The target is a winged helix-turn-helix transcriptional regulator from a species of Allokutzneria.

Target sequence: MTVQLGATARDSGSCGGDLGPSGCQAHRVLDLIDGKWSVDVLLALKHGPVRHGQLRRAIGGVSQKMLTQTLRDLERARLVSREVRESTVTTVEYSLAPAGHSLLALLRQMHDWAVENISRPAYTT

Starting minibinder sequence: SLSPEAVAEIMIKFLSRYLESPELRKKLRRKVLKAYRESGGEDRQAILMTAFKIFKELLEEEKKS

Backbone model:
Amino acid sequence: MTVQLGATARDSGSCGGDLGPSGCQAHRVLDLIDGKWSVDVLLALKHGPVRHGQLRRAIGGVSQKMLTQTLRDLERARLVSREVRESTVTTVEYSLAPAGHSLLALLRQMHDWAVENISRPAYTT
Amino acid sequence: SLSPEAVAEIMIKFLSRYLESPELRKKLRRKVLKAYRESGGEDRQAILMTAFKIFKELLEEEKKS
Repeated sequence: MTVQLGATARDSGSCGGDLGPSGCQAHRVLDLIDGKWSVDVLLALKHGPVRHGQLRRAIGGVSQKMLTQTLRDLERARLVSREVRESTVTTVEYSLAPAGHSLLALLRQMHDWAVENISRPAYTT
Repeated sequence: SLSPEAVAEIMIKFLSRYLESPELRKKLRRKVLKAYRESGGEDRQAILMTAFKIFKELLEEEKKS
């Protein structure tokens, strides 16, 4: 019940929710959906592995620092996988993990349903 | 794959934004989580469809108040 300050600790006590340890992942994903670049990164990875520079160019407007942090957060939530490829030059590529694909599918379903079924605007908090 | 728990929580967050009443937002959460628990938590599509059904009922309730 006790609500703490803000942005990093979440009002609901991010890991103590109604669903126990499984709800902990849920809260982490919820926080990421609100992130400025998270959905853009997931969308950019939709069609397969991409390198950091390619992602930055594809998204546009994101700094290298912000993209690196976003990828780290998405990897920590197991929505994105980071793979090292060994060839003439060692490269690092990012791809959607299975949970990342599932999240994009869910977001699309919810968006499509809302467009068809909800005629009022979302309320701001 | 995205856990069924995450699906339920994401649905609650998304749909709550379209309800004005704090009481109905809490009711949405309670009903969706109850339905998730009663389903055994295995069918993510069933959770999604049930959450939509609950939301439509609560939206109608809000429109009448």

Every structure and every effect on binding described here is a computed prediction, not a measurement.

## Design 1

Problem: How is the predicted favourability of binding affected by the binder replacements E20->Y/L33->H/R37->L?

Solution: It is essentially unaffected in the prediction, so the starting design remains the current lead. Y20 keeps the contact with target Y123, adds R120 and hydrogen-bonds to the backbone of P121. Binder positions 33 and 37 let go of target D18 and L19, and binder E5 also leaves L19. These gains and losses may cancel.

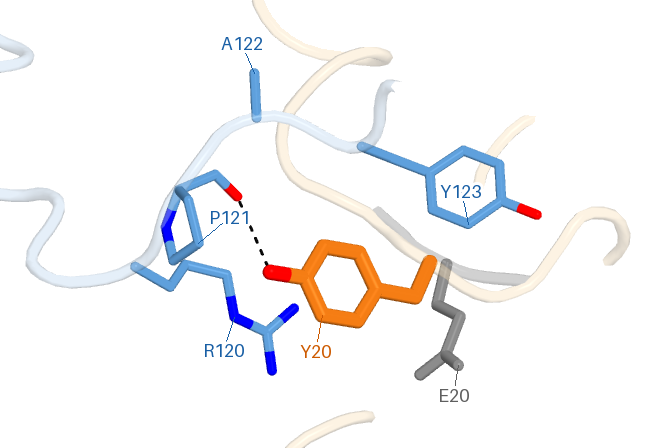
E20->Y beside target R120 to Y123, with the old side chain gray, the new one orange and target residues blue. Only one of the repeated predictions is pictured each time, with dashes for its possible hydrogen bonds; only those that persist from model to model count as bonds in the text.

## Design 2

Problem: Does F52->W/F55->A make the binder–target association less stable?

Solution: Yes, it is predicted to become far less stable. Both positions still touch target W113, but W52 trades target M110 for Q109, and the small A55 cannot reach target I118. Binder V7, F14 and L48 also lose contacts, which suggests a disturbed fit across the hydrophobic face.

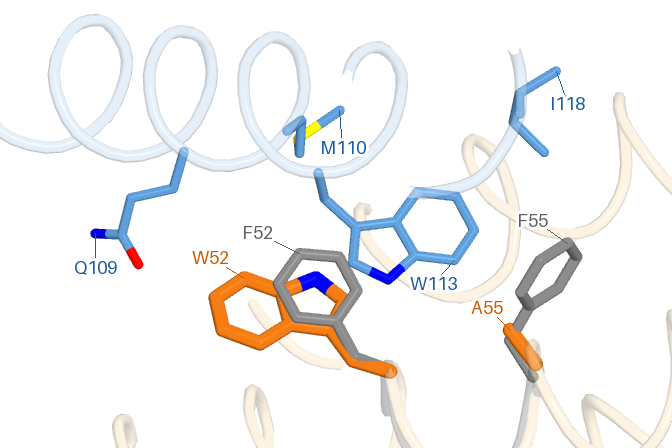
F52->W/F55->A with target Q109, M110, W113 and I118.

## Design 3

Problem: How does the L15->F/E20->D/L33->E variant bind compared with the current lead?

Solution: It is predicted to bind much more weakly, and cannot be placed reliably on the target. In the current lead, L15 grazes target W113, E20 meets target Y123, and L33 rests against target D18 and L19. A glutamate at 33 might be repelled by D18, though its effect is not isolated.

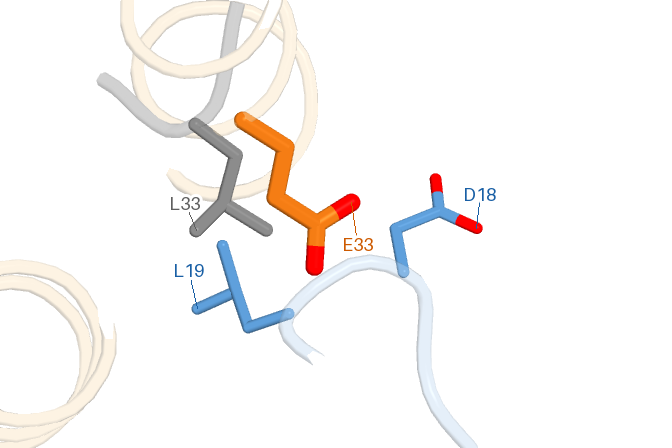
L33->E near target D18 and L19.

## Design 4

Problem: Could E20->K/F52->M weaken the interaction with the target?

Solution: Yes, it is expected to weaken it greatly, and no dependable complex emerges. Binder F52 normally lies against target M110 and W113, where a flexible methionine may be a poor substitute for a flat ring. The charge reversal at binder position 20 could also contribute.

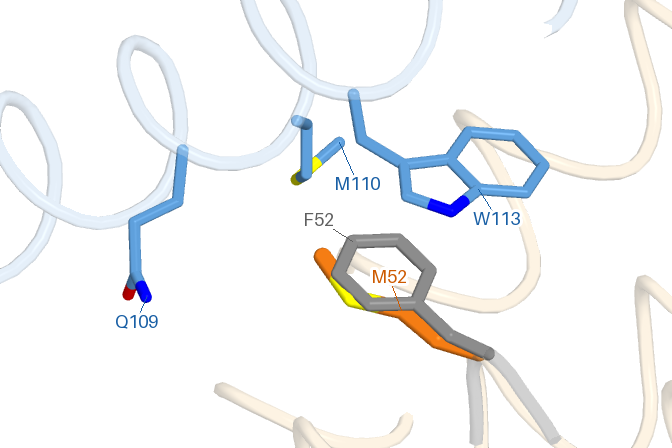
F52->M with target Q109, M110 and W113.

## Design 5

Problem: Assume F14->V/Y18->L/F52->I is introduced. Is binding predicted to drop?

Solution: Yes, it is predicted to drop sharply, leaving the binder's position uncertain. Each replacement removes an aromatic ring: F14 from target M110 and A114, Y18 from target I118, P121 and A122, and F52 from target M110 and W113. Smaller aliphatic side chains probably cannot cover this broad nonpolar surface.

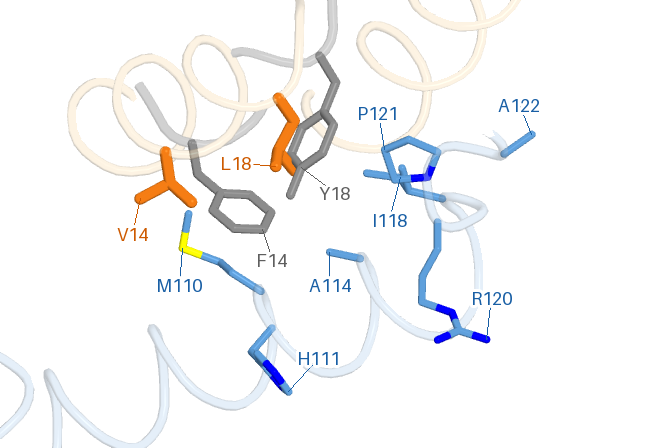
Y18->L/F14->V with target M110, A114, I118, P121 and A122.

## Design 6

Problem: What does R29->Y/L33->E/L59->V do to the binder's affinity?

Solution: It lowers the predicted affinity greatly, with no trustworthy bound arrangement. In the current lead, R29 forms a salt bridge with target D18, and L33 touches the same aspartate. Removing the positive charge while adding a negative one plausibly turns attraction into repulsion. V59 also shortens a side chain that leans on target R120.

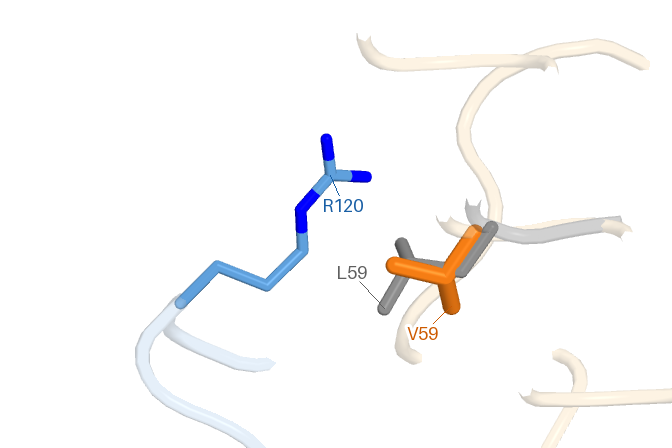
L59->V beside target R120, with the variant overlaid on the earlier design's pose.

## Design 7

Problem: How does A6->K/M11->A/Y18->H affect the thermodynamic favourability of binding?

Solution: It goes down steeply in the prediction, and the complex is too uncertain to read new contacts. K6 puts a long, charged chain where alanine meets target A26. A11 and H18 offer less nonpolar surface to target M110 and the I118 region, respectively. Any of these could be responsible.

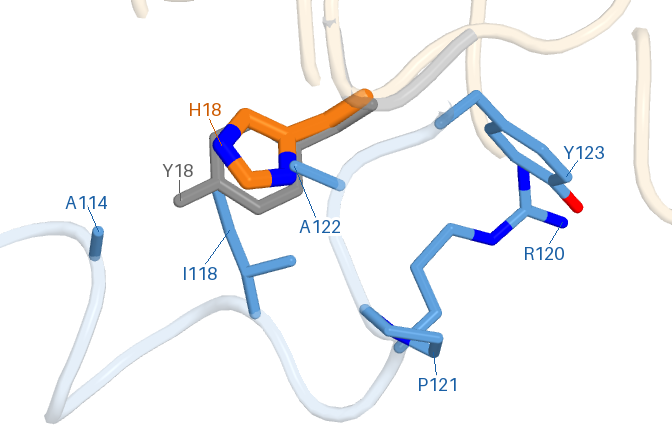
Y18->H overlaid on the earlier design's pose, near target A114, I118 and R120 to Y123.

## Design 8

Problem: Does A6->V/I10->V/R17->K make the association less stable?

Solution: No, the modelled association becomes more stable, and this design becomes the current lead. V6 extends from target A26 to Q25 and V29. The smaller V10 gives up target V29 and L30 but keeps I33, L106 and M110. K17 retains the backbone hydrogen bond to target Y123 and adds contacts with target L5 and A122. Binder L2 gains target A99, while binder S3 loses its hydrogen bond to Q25.

The valines, a helical turn apart, may spread their bulk better over the target helices, but no replacement can be credited alone.

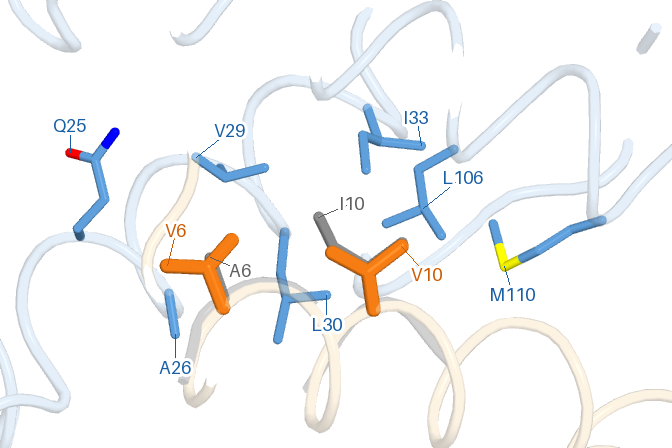
I10->V/A6->V against target Q25, A26, V29, L30, I33, L106 and M110.

## Design 9

Problem: Compared with the current lead, how does the F14->V/F52->M variant bind?

Solution: It is predicted to bind far more weakly. V14 keeps target M110 but loses A114, and M52 keeps target W113 but loses M110. Backbone hydrogen bonds from binder K17 to target Y123 and from binder Y18 to target R120 also disappear. The phenylalanines appear to span neighbouring target residues in a way these substitutes cannot.

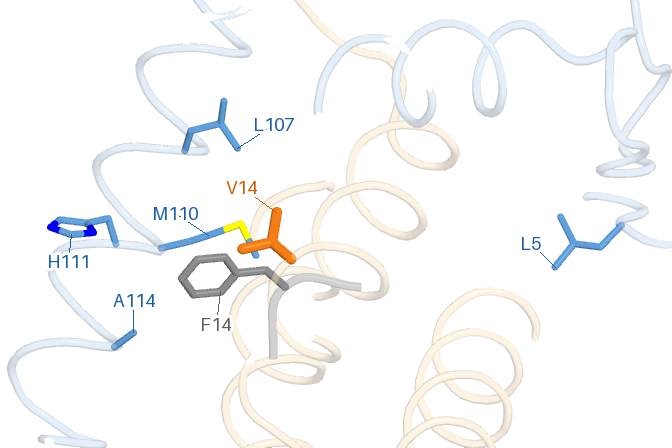
F14->V with target L107, M110, H111 and A114.

## Design 10

Problem: Could K13->R/L19->Q/E62->M weaken the interaction?

Solution: Yes, a large weakening is predicted, without a credible binding geometry. M62 cannot form the salt bridge that E62 makes with target R120, a residue that binder L19 only brushes. R13 keeps its charge but may fit less well than lysine beside target L5 and L30.

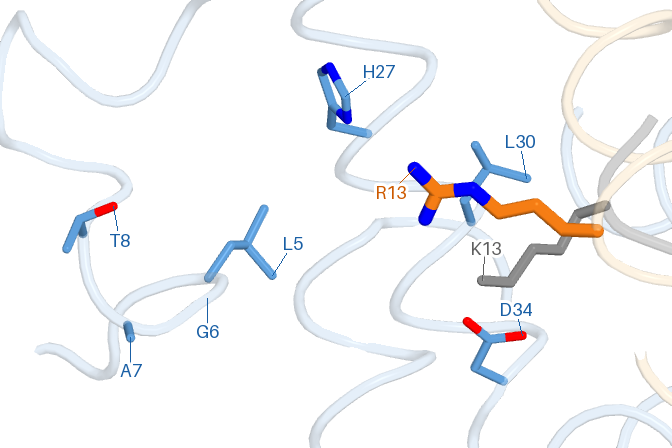
K13->R among target L5, H27, L30 and D34.

## Design 11

Problem: Suppose E9->F/K13->T/K17->H is introduced. Is binding predicted to drop?

Solution: Yes, it is predicted to drop a long way, and the binder's placement is unresolved. In the current lead, E9 touches target A26, K13 reaches target L5 and L30, and K17 reaches target L5, A122 and Y123. A ring at 9 may crowd the site, or the shorter residues at 13 and 17 may fit poorly together.

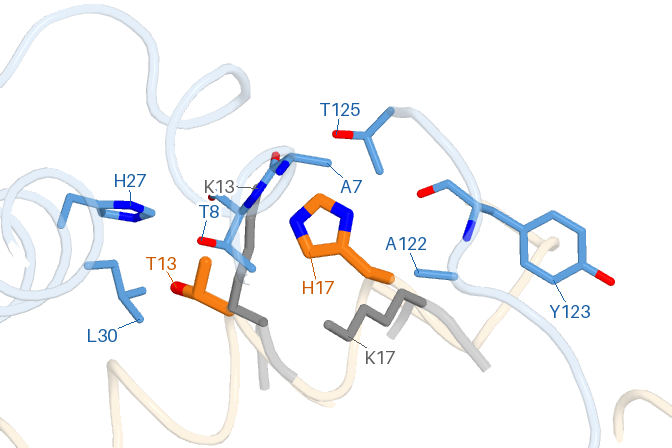
K17->H/K13->T with target H27, L30, A122 and Y123.

## Design 12

Problem: What does S1->W/K17->W do to affinity for the target?

Solution: It lowers the computed affinity severely, leaving no reliable picture of the complex. Binder S1 only skims target P98, A99 and S102, whereas K17 sits against target L5 and A122. A bulky indole may not fit where lysine does, although W1 could share the blame.

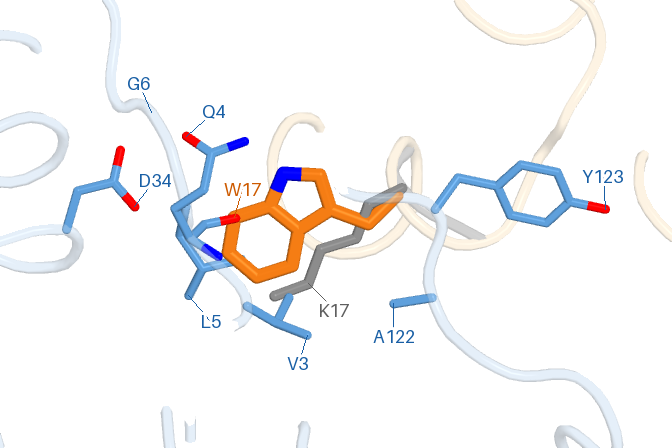
K17->W superimposed on the earlier design's pose, near target L5, D34, A122 and Y123.

## Design 13

Problem: How is the favourability of binding affected by E5->Y/E9->D/E62->W?

Solution: It is predicted to go down greatly, and the new contacts cannot be trusted. The replaced glutamates supply a hydrogen bond to target S22 (E5), contact with target A26 (E9) and a salt bridge to target R120 (E62). Disturbing both ends of the interface together may explain the loss.

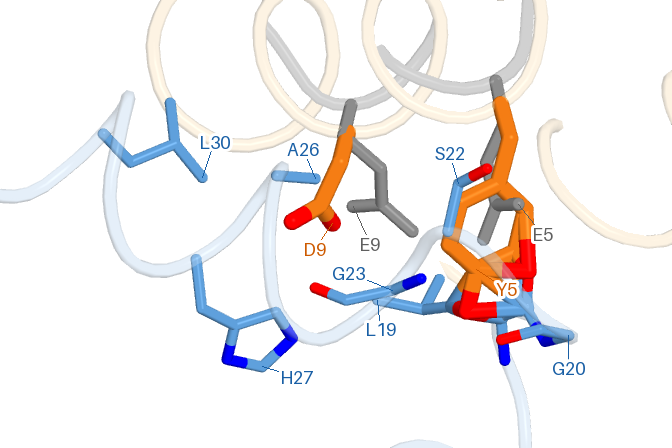
E5->Y/E9->D with target L19, S22, G23 and A26.

## Design 14

Problem: Does E5->R/V10->A make the binder–target association less stable?

Solution: Yes, it is predicted to become less stable. R5 touches target S22 and G23 but lacks the hydrogen bond to S22. A10 loses target I33 and hardly reaches L106 and M110, while binder V6 loses target Q25. Position 10 accepts valine for isoleucine, but alanine is probably too small.

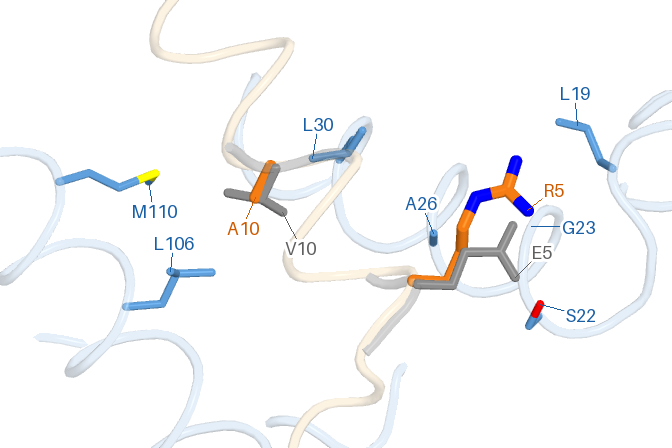
V10->A/E5->R with target S22, G23, L30, L106 and M110.

## Design 15

Problem: How does the S1->N/E5->D/E62->R variant bind relative to the current lead?

Solution: It is expected to bind more weakly. N1 gains a hydrogen bond to target S102, and D5 bonds to target S22 and the G23 backbone. However, R62 loses the salt bridge to target R120, and binder K17 and Y18 lose their backbone hydrogen bonds to the same target loop. Those losses seem to outweigh the gains.

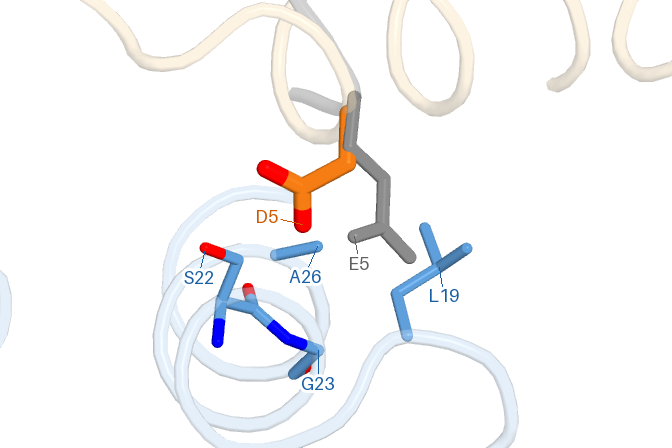
E5->D beside target L19, S22, G23 and A26.

## Design 16

Problem: Could M11->V/K13->H weaken the interaction with the target?

Solution: Unlikely; it is predicted to strengthen it, and this design becomes the current lead. V11 preserves the contact with target M110, although binder V10 loses it. H13 leaves target L5, stays against L30 and hydrogen-bonds to D34. Binder K17 now forms a salt bridge with D34, binder Q45 hydrogen-bonds to target Q109, and binder K56 meets target N117. Better pairing with D34 is a plausible cause, but the two replacements are not tested separately.

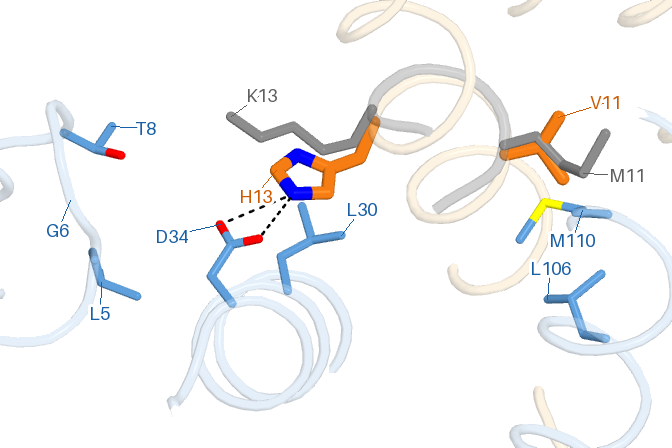
K13->H/M11->V with target L5, L30, D34, L106 and M110.

## The best design and what the target favors

The best design carries A6->V/I10->V/R17->K from design 8 and M11->V/K13->H from design 16. It is predicted to bind far better than the start, with a confidently modelled interface.

Final sequence: SLSPEVVAEVVIHFLSKYLESPELRKKLRRKVLKAYRESGGEDRQAILMTAFKIFKELLEEEKKS

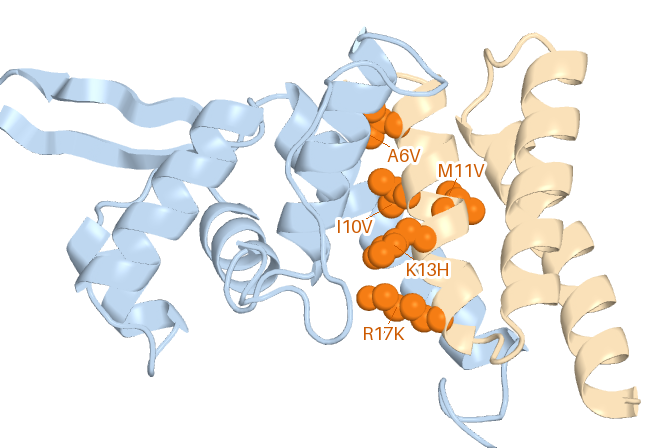
The final complex, with the target pale blue, the binder pale orange and side chains that differ from the start as orange spheres.

The predictions favor aromatic residues at binder positions 14, 18, 52 and 55, covering target M110, W113, A114, I118 and the following loop. Along the binder's first helix, they favor compact hydrophobic side chains: valines at 6, 7, 10 and 11 against target A26, V29, I33, L106 and M110. Binder L2 and L48 extend this nonpolar face.

Around it, they favor matched polar partners: binder H13 and K17 for target D34, binder R44 and Q45 for target Q109, and binder K56 for target N117.

They argue against removing the aromatic rings, shrinking binder position 10 to alanine, putting tryptophan at 17, or placing an acid at 33 near target D18. Every design replacing binder E62 also fares worse, although its salt bridge is not among the final contacts. Because replacements always come in groups, each of these single-position lessons remains an inference.